# Editing a minibinder against a Brachionus ADP-ribosylation factor

Target, ADP-ribosylation factor from Brachionus: MGVILSKISCIFESLRYDPARILLLGLDSVGKTTILYKMHLNQTLPTLPTIGFNVETLEPVEGLRLHVWDIGGQDKLRGIWKFYLKNCEGLFYVVDSSDRERIELARNELYNLLDFEDMKKIPVIIIANKQDIESSMSLNDIEKFMRLNEIKNPYHVYGTCATTGEGLVKAFSHMTEMIKENRGLV

Starting binder: SDADLTEEDRELLREYMMSQLRDYVENGAIETEDQLNELVDQHSDITGYPLLLEEIRKEMRAYLEAYQ

Modelled complex:
Amino acid sequence: MGVILSKISCIFESLRYDPARILLLGLDSVGKTTILYKMHLNQTLPTLPTIGFNVETLEPVEGLRLHVWDIGGQDKLRGIWKFYLKNCEGLFYVVDSSDRERIELARNELYNLLDFEDMKKIPVIIIANKQDIESSMSLNDIEKFMRLNEIKNPYHVYGTCATTGEGLVKAFSHMTEMIKENRGLV
Amino acid sequence: SDADLTEEDRELLREYMMSQLRDYVENGAIETEDQLNELVDQHSDITGYPLLLEEIRKEMRAYLEAYQ
Repeated sequence: MGVILSKISCIFESLRYDPARILLLGLDSVGKTTILYKMHLNQTLPTLPTIGFNVETLEPVEGLRLHVWDIGGQDKLRGIWKFYLKNCEGLFYVVDSSDRERIELARNELYNLLDFEDMKKIPVIIIANKQDIESSMSLNDIEKFMRLNEIKNPYHVYGTCATTGEGLVKAFSHMTEMIKENRGLV
Repeated sequence: SDADLTEEDRELLREYMMSQLRDYVENGAIETEDQLNELVDQHSDITGYPLLLEEIRKEMRAYLEAYQ
């Protein structure tokens, strides 16, 4: 078991009897697959080609159920998203820190997602991926360009590098703290 | 649970799932019952509507067999 996965397993141990359902979402090509691979999850993903809406469910450690799909693309499919958002307790929203051209799209899609009834009160962690790239937006720039101060959800931003795993353990640790607070456990 | 579905929402999700799964069979993305089951199981777990997804599985199993 890799070092990152072992630490995440420890973080979620207290939730093993009532696993947290957490979303991992973002535009395509922001590094969601690389994050899953670093957690040794890529081998369990479906091998079917993506045609439209491809939703994946993973349980990388006891206590964590992770639901993954790409946001954006087909507006017609938004009518069925509500069936996939229910009972979720947290959102990891992945953005590509180096992609200034798509940051406004990423913002707009996040806002559309948070308008769903089941998303109104869940904690949000923005995973600012690809911080290792020199030209990447700073965390302050991402917060500004995405207008995160205007969302009503509790939120935090963590800089990450999916290829090294830097920042992921902290992001997962903070998410569990917020979920436990919402459940009344701390 | 399936008890939480309105008739309108049930039909919306059913039409979407059937359309996508038929396309997967027709384009070769689903060739075996195991591939069908894996995809149906994934959606059943996420949505929490096991009775609806079981109906879909049964129809798509028949469709897959007939298509081949």

All structures and binding outcomes described here were predicted by computer, and none was measured in the lab.

## Y49F

The first edit removed the hydroxyl from binder Y49, a loop residue that lay against target K86 and hydrogen-bonded to it. The variant ranked worse than the parent, meaning the best design so far, which here was the starting binder. No reliable binding pose emerged. Phenylalanine keeps the ring but cannot make that hydrogen bond, which suggests that the hydroxyl helped.

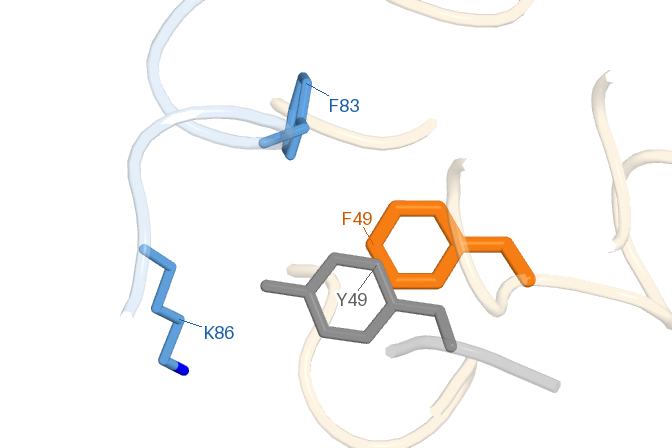
Y49F beside target F83 and K86, with the old side chain in gray, the new one in orange and target residues in blue. Only one of the repeated predictions is pictured each time, with dashes for its possible hydrogen bonds; some don't hold up in repeat predictions, and the text doesn't count them.

## L12K/Y24F

Two edits came together in the binder's first helix. L12 had rested on target I80 and F83, while Y24 touched target I51 and hydrogen-bonded to its backbone.

The pair ranked far worse, and its placement on the target was uncertain. A charge beside nonpolar residues or the loss of the tyrosine hydroxyl could each have been costly, but their effects could not be separated.

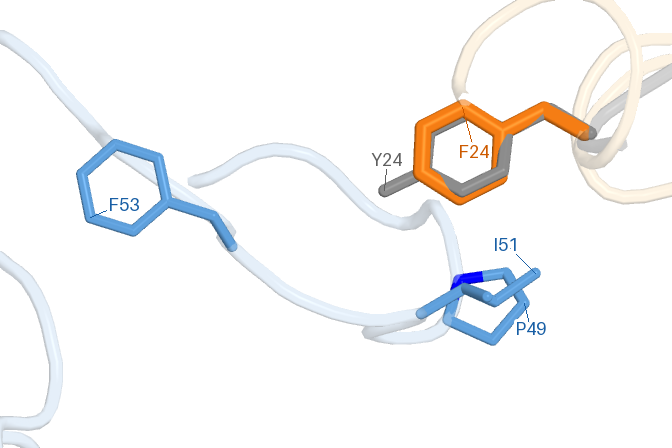
Y24F near target P49, I51 and F53, with the variant laid onto the parent's pose.

## A29G

Binder A29, in the loop between helices, touched target P49. Replacing it with glycine left the ranking about the same, and the edit was not kept. G29 only grazed target L48 and P49, so the alanine's methyl group had probably contributed little.

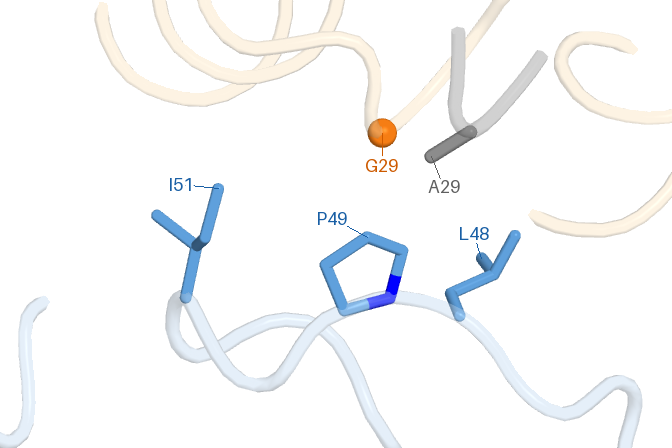
A29G with target L48, P49 and I51.

## D45E

In the binder's second helix, D45 formed a salt bridge with target R65. The glutamate variant ranked level with the parent, which stayed in place. E45 made the same bridge, apparently because the two flexible side chains could accommodate an extra methylene.

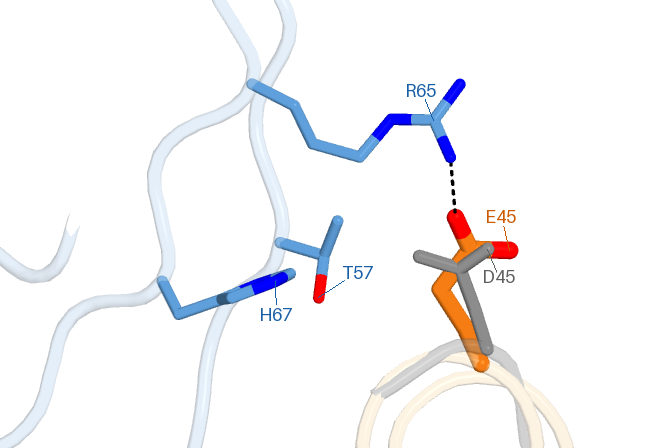
D45E with target T57, R65 and H67.

## Y16H/D45H

Histidine replaced both binder Y16, which sat against target F53, L77 and I80 from the first helix, and binder D45, the partner of target R65.

This variant ranked worse and had no dependable pose. Histidine offers a smaller, more polar ring at 16 and no negative charge at 45. Either change, or both, might have been responsible.

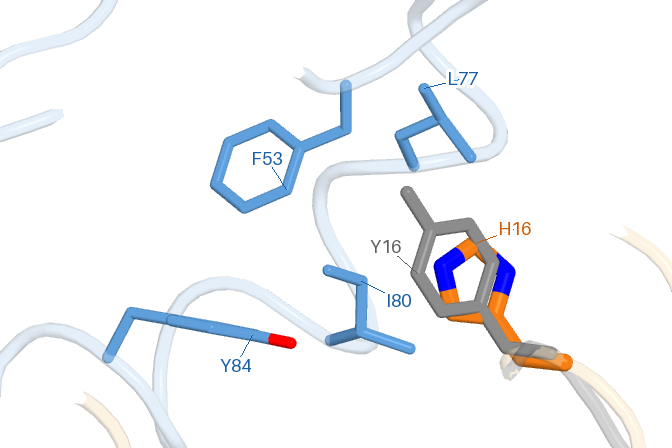
Y16H among target F53, L77, I80 and Y84, with the variant laid onto the parent's pose.

## Q42Y

Binder Q42, in the second helix, only brushed target P46, V55, E56 and T57. With tyrosine there, the design ranked worse. The new ring packed against target T57, but binder L12 lost its contact with target F83. The bulkier residue may have shifted the binder, gaining one contact at the expense of another.

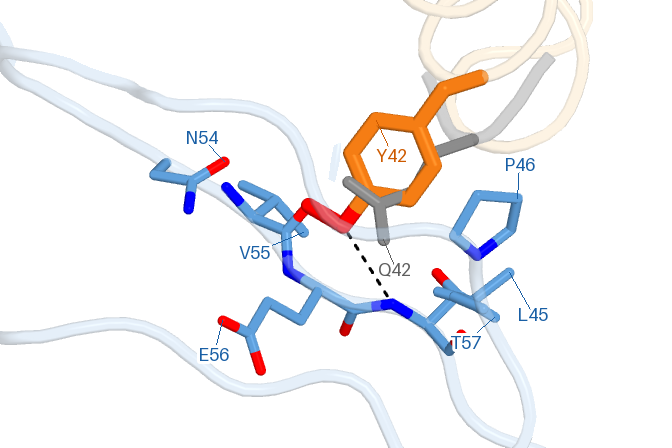
Q42Y with target L45, P46, N54, V55, E56 and T57.

## Y16R

Arginine took the place of binder Y16, whose ring met target F53, L77 and I80. The result ranked far worse, with no convincing arrangement of the complex. Those target side chains are all hydrophobic and would probably offer little to compensate for burying a charge.

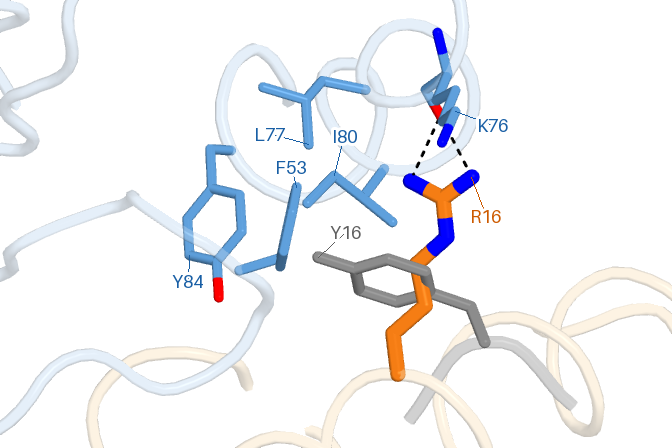
Y16R with target F53, K76, L77, I80 and Y84.

## D9A

Binder D9, in the first helix, formed a salt bridge with target K82 and lay against target F83. Shortening it to alanine gave a far worse ranking, and the binder could not be placed with confidence. The missing carboxylate was the likely cause, although alanine also offers less surface for packing.

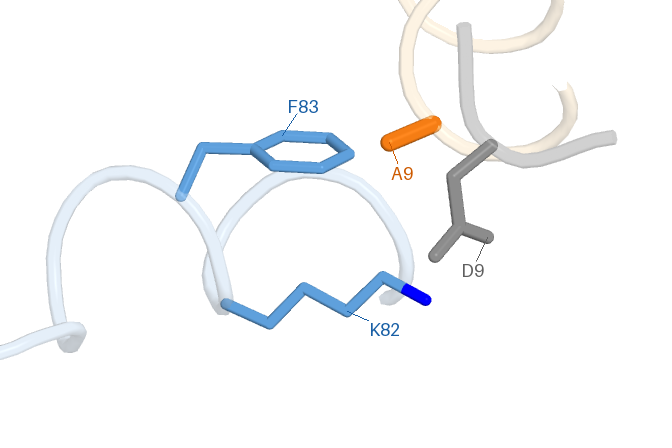
D9A beside target K82 and F83.

## I46E

From the second helix, binder I46 contacted target V55, T57 and Y84. A glutamate at this position ranked far worse and yielded no trustworthy pose. Although target R65 was nearby, the isoleucine's own partners were uncharged, and a carboxylate pressed against them would probably give up water for little return.

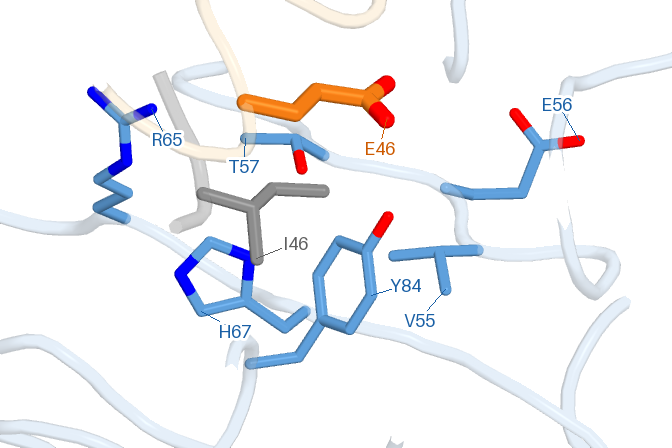
I46E with target V55, E56, T57, R65, H67 and Y84.

## D9M

Methionine was substituted for binder D9, which paired with target K82 and touched target F83. It ranked far worse, leaving the binding mode unresolved. A long nonpolar side chain could in principle pack on a phenylalanine, so this result pointed to the lost salt bridge more than to alanine's small size as the shared problem.

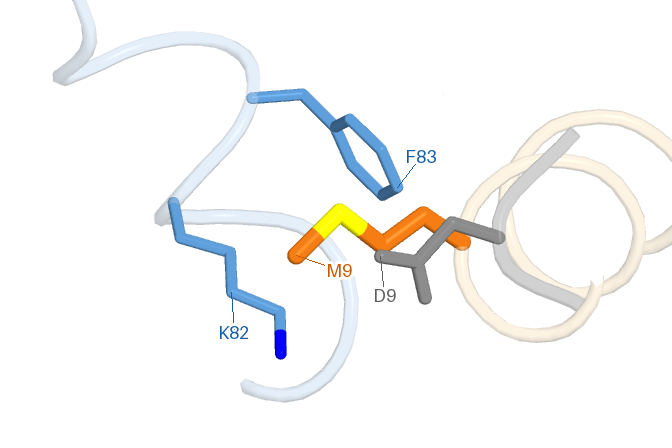
D9M beside target K82 and F83.

## D45G

This edit removed the side chain of binder D45, the acid facing target R65. The variant ranked worse, and no pose was well supported. Since glutamate had been tolerated, the negative charge probably mattered, though glycine may also have loosened the helix.

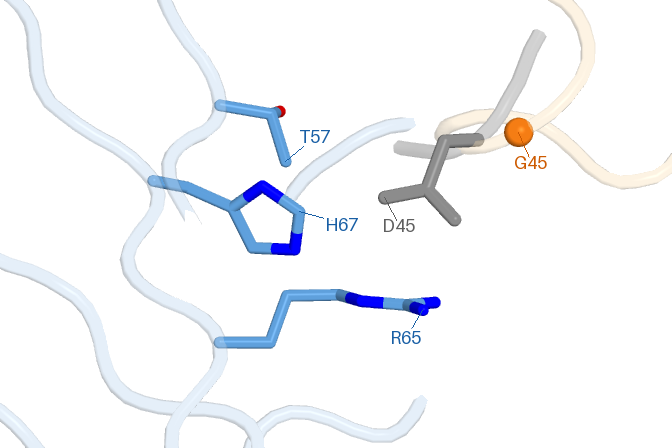
D45G with target T57, R65 and H67.

## T47I

Binder T47, in the second helix, nestled against target F83 and Y84. Exchanging it for isoleucine produced a worse ranking.

I47 retained only the contact with target Y84. Binder L12 gained target G79 but lost F83, binder Y24 lost its hydrogen bond to the target I51 backbone, and binder A29 left target P49. Such scattered changes suggested that the larger side chain had nudged the whole binder out of position.

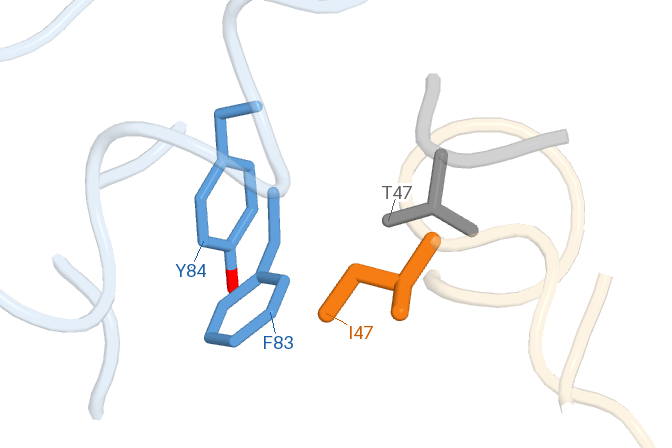
T47I against target F83 and Y84.

## Y16F

Binder Y16, lying against target F53, L77 and I80, lost its hydroxyl in this edit. The variant ranked better and became the parent.

F16 kept the same partners, and binder D45 gained a salt bridge with target R21, a distant change with no obvious explanation. The tyrosine had made no hydrogen bond to the target, so a purely nonpolar ring probably suited this hydrophobic patch better. That reading also fitted the results with arginine and histidine.

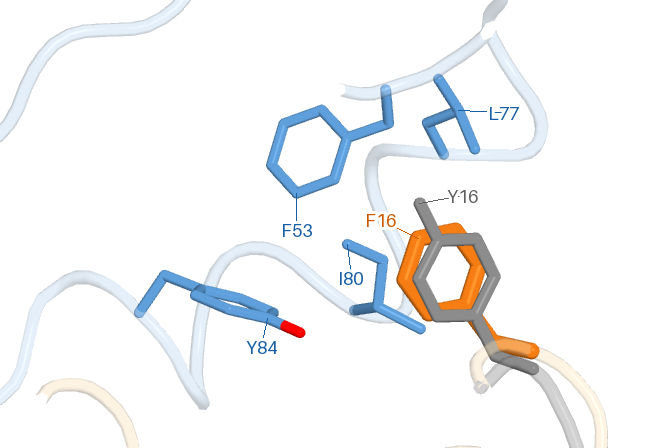
Y16F among target F53, L77, I80 and Y84.

## I46V

In the new parent, binder I46 touched target V55 and Y84. Trimming it to valine made no real difference to the ranking, so isoleucine stayed. V46 held both contacts and added target H67. Taken with the glutamate variant, this suggested that nonpolar character mattered more here than exact size.

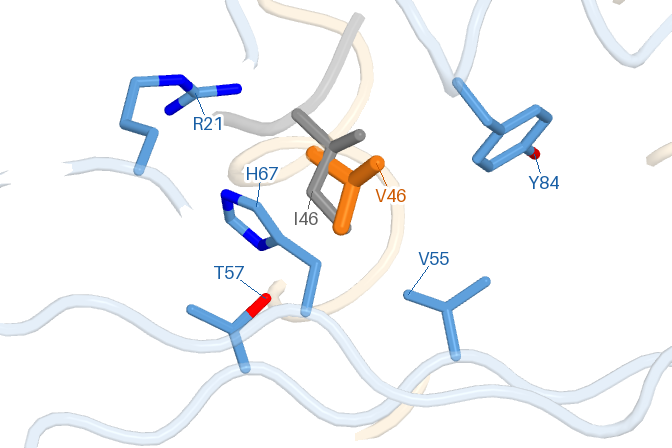
I46V with target R21, V55, T57, H67 and Y84.

## D9Q

Glutamine replaced binder D9, still bridged to target K82 and resting on target F83. The design ranked far worse and lacked a credible pose. Glutamine can form hydrogen bonds but is neutral. With small, hydrophobic and polar replacements all faring similarly, the negative charge was the most plausible requirement.

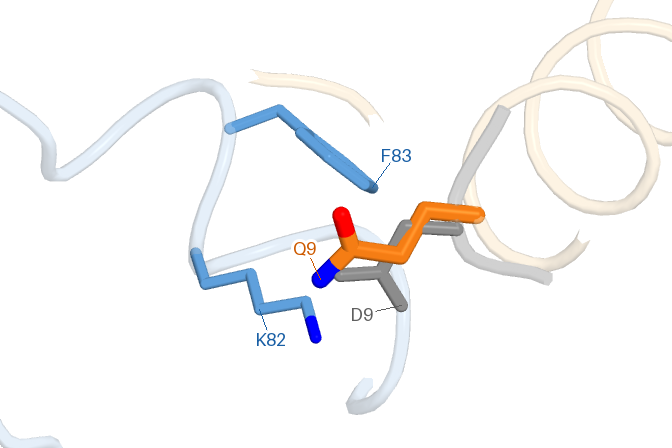
D9Q beside target K82 and F83.

## L12Q/E38R

One edit fell in each helix. Binder L12 had packed against target I80 and F83, whereas binder E38 had no consistent contact with the target. Together the edits ranked better, and both were carried forward.

Q12 remained against target F83, gave up I80 and hydrogen-bonded to the backbone of target G79. R38 reached the backbone of target T44 with a hydrogen bond and lay against target P46, while binder H43 picked up contact with target V55. Both new side chains can donate hydrogen bonds to exposed carbonyls, which may explain the gain, but neither edit was tried alone.

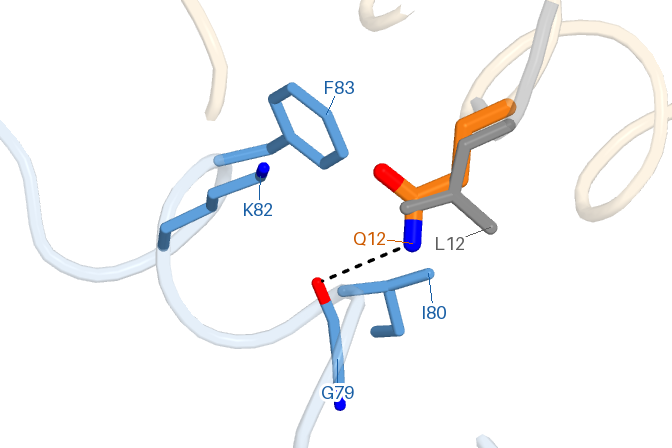
L12Q with target G79, I80, K82 and F83.

## Q20L

Binder Q20, in the first helix, hydrogen-bonded to the backbone of target F53. Leucine ranked better there, making this variant the parent.

L20 packed against target G52 and F53, and binder Q12 gained a hydrogen bond to target K82. Sitting one helical turn from binder F16, the leucine probably extended the hydrophobic contact around target F53 enough to outweigh the lost bond.

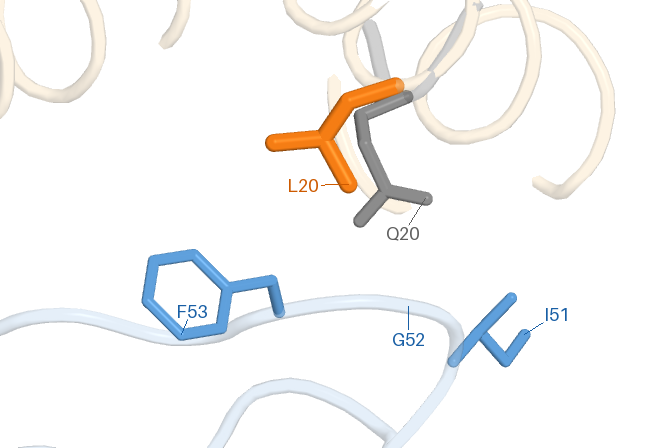
Q20L with target I51, G52 and F53.

## L39F

Binder L39, in the second helix, leaned on target L48. Enlarging it to phenylalanine made the design rank worse, and leucine was retained. F39 had no persistent contact with the target, and binder Q12 lost its hydrogen bond to target K82. The rigid ring may have been unable to fit where the branched leucine had.

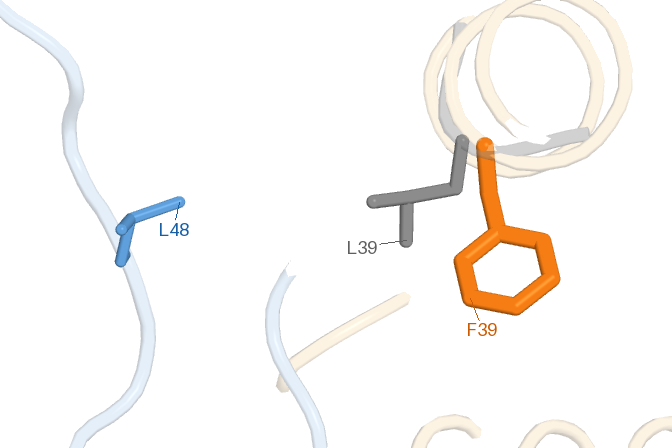
L39F beside target L48.

## The final design

The best design overall carried L12Q/Y16F/Q20L/E38R. It ranked far better than the starting binder and had a confidently predicted interface.

Final binder: SDADLTEEDREQLREFMMSLLRDYVENGAIETEDQLNRLVDQHSDITGYPLLLEEIRKEMRAYLEAYQ

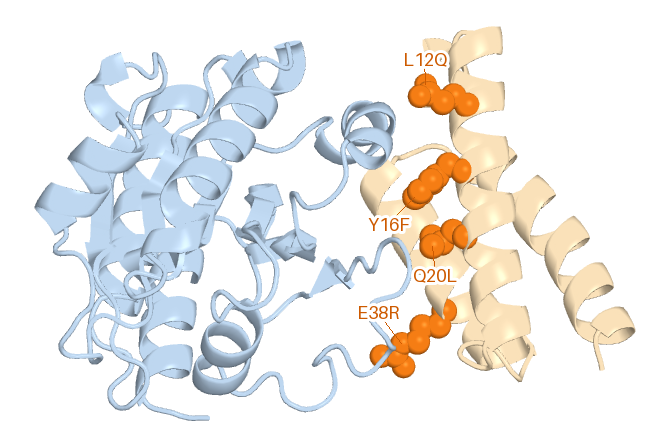
The whole final complex, with the target in pale blue, the binder in pale orange and the side chains that differ from the start as orange spheres.

## What this target wants from a binder

The predictions favored nonpolar side chains over the target's hydrophobic surface: phenylalanine at binder position 16 for target F53, L77 and I80, leucine at 20 for target G52 and F53, and isoleucine or valine at 46 for target Y84. Binder L13 and H43 also covered target F83 and Y84, respectively, but were never varied.

Around that surface, the predictions favored aspartate at binder position 9 for target K82, either acid at 45 for target R65, and tyrosine at 49 beside target K86, although its hydrogen bond was absent from the final model. Binder Y24 bonded to the backbone of target I51 and F53 but was never edited alone. Binder Q12 and R38 were supported only as a pair, and R38's contacts did not persist in the final model.

The changes to avoid, by these predictions, were removing the acid at binder position 9 or 45, putting a charge at 16 or 46, and adding bulk at 39, 42 or 47. Extra hydrophobicity appeared to help only where the side chain fitted without disturbing the rest of the interface.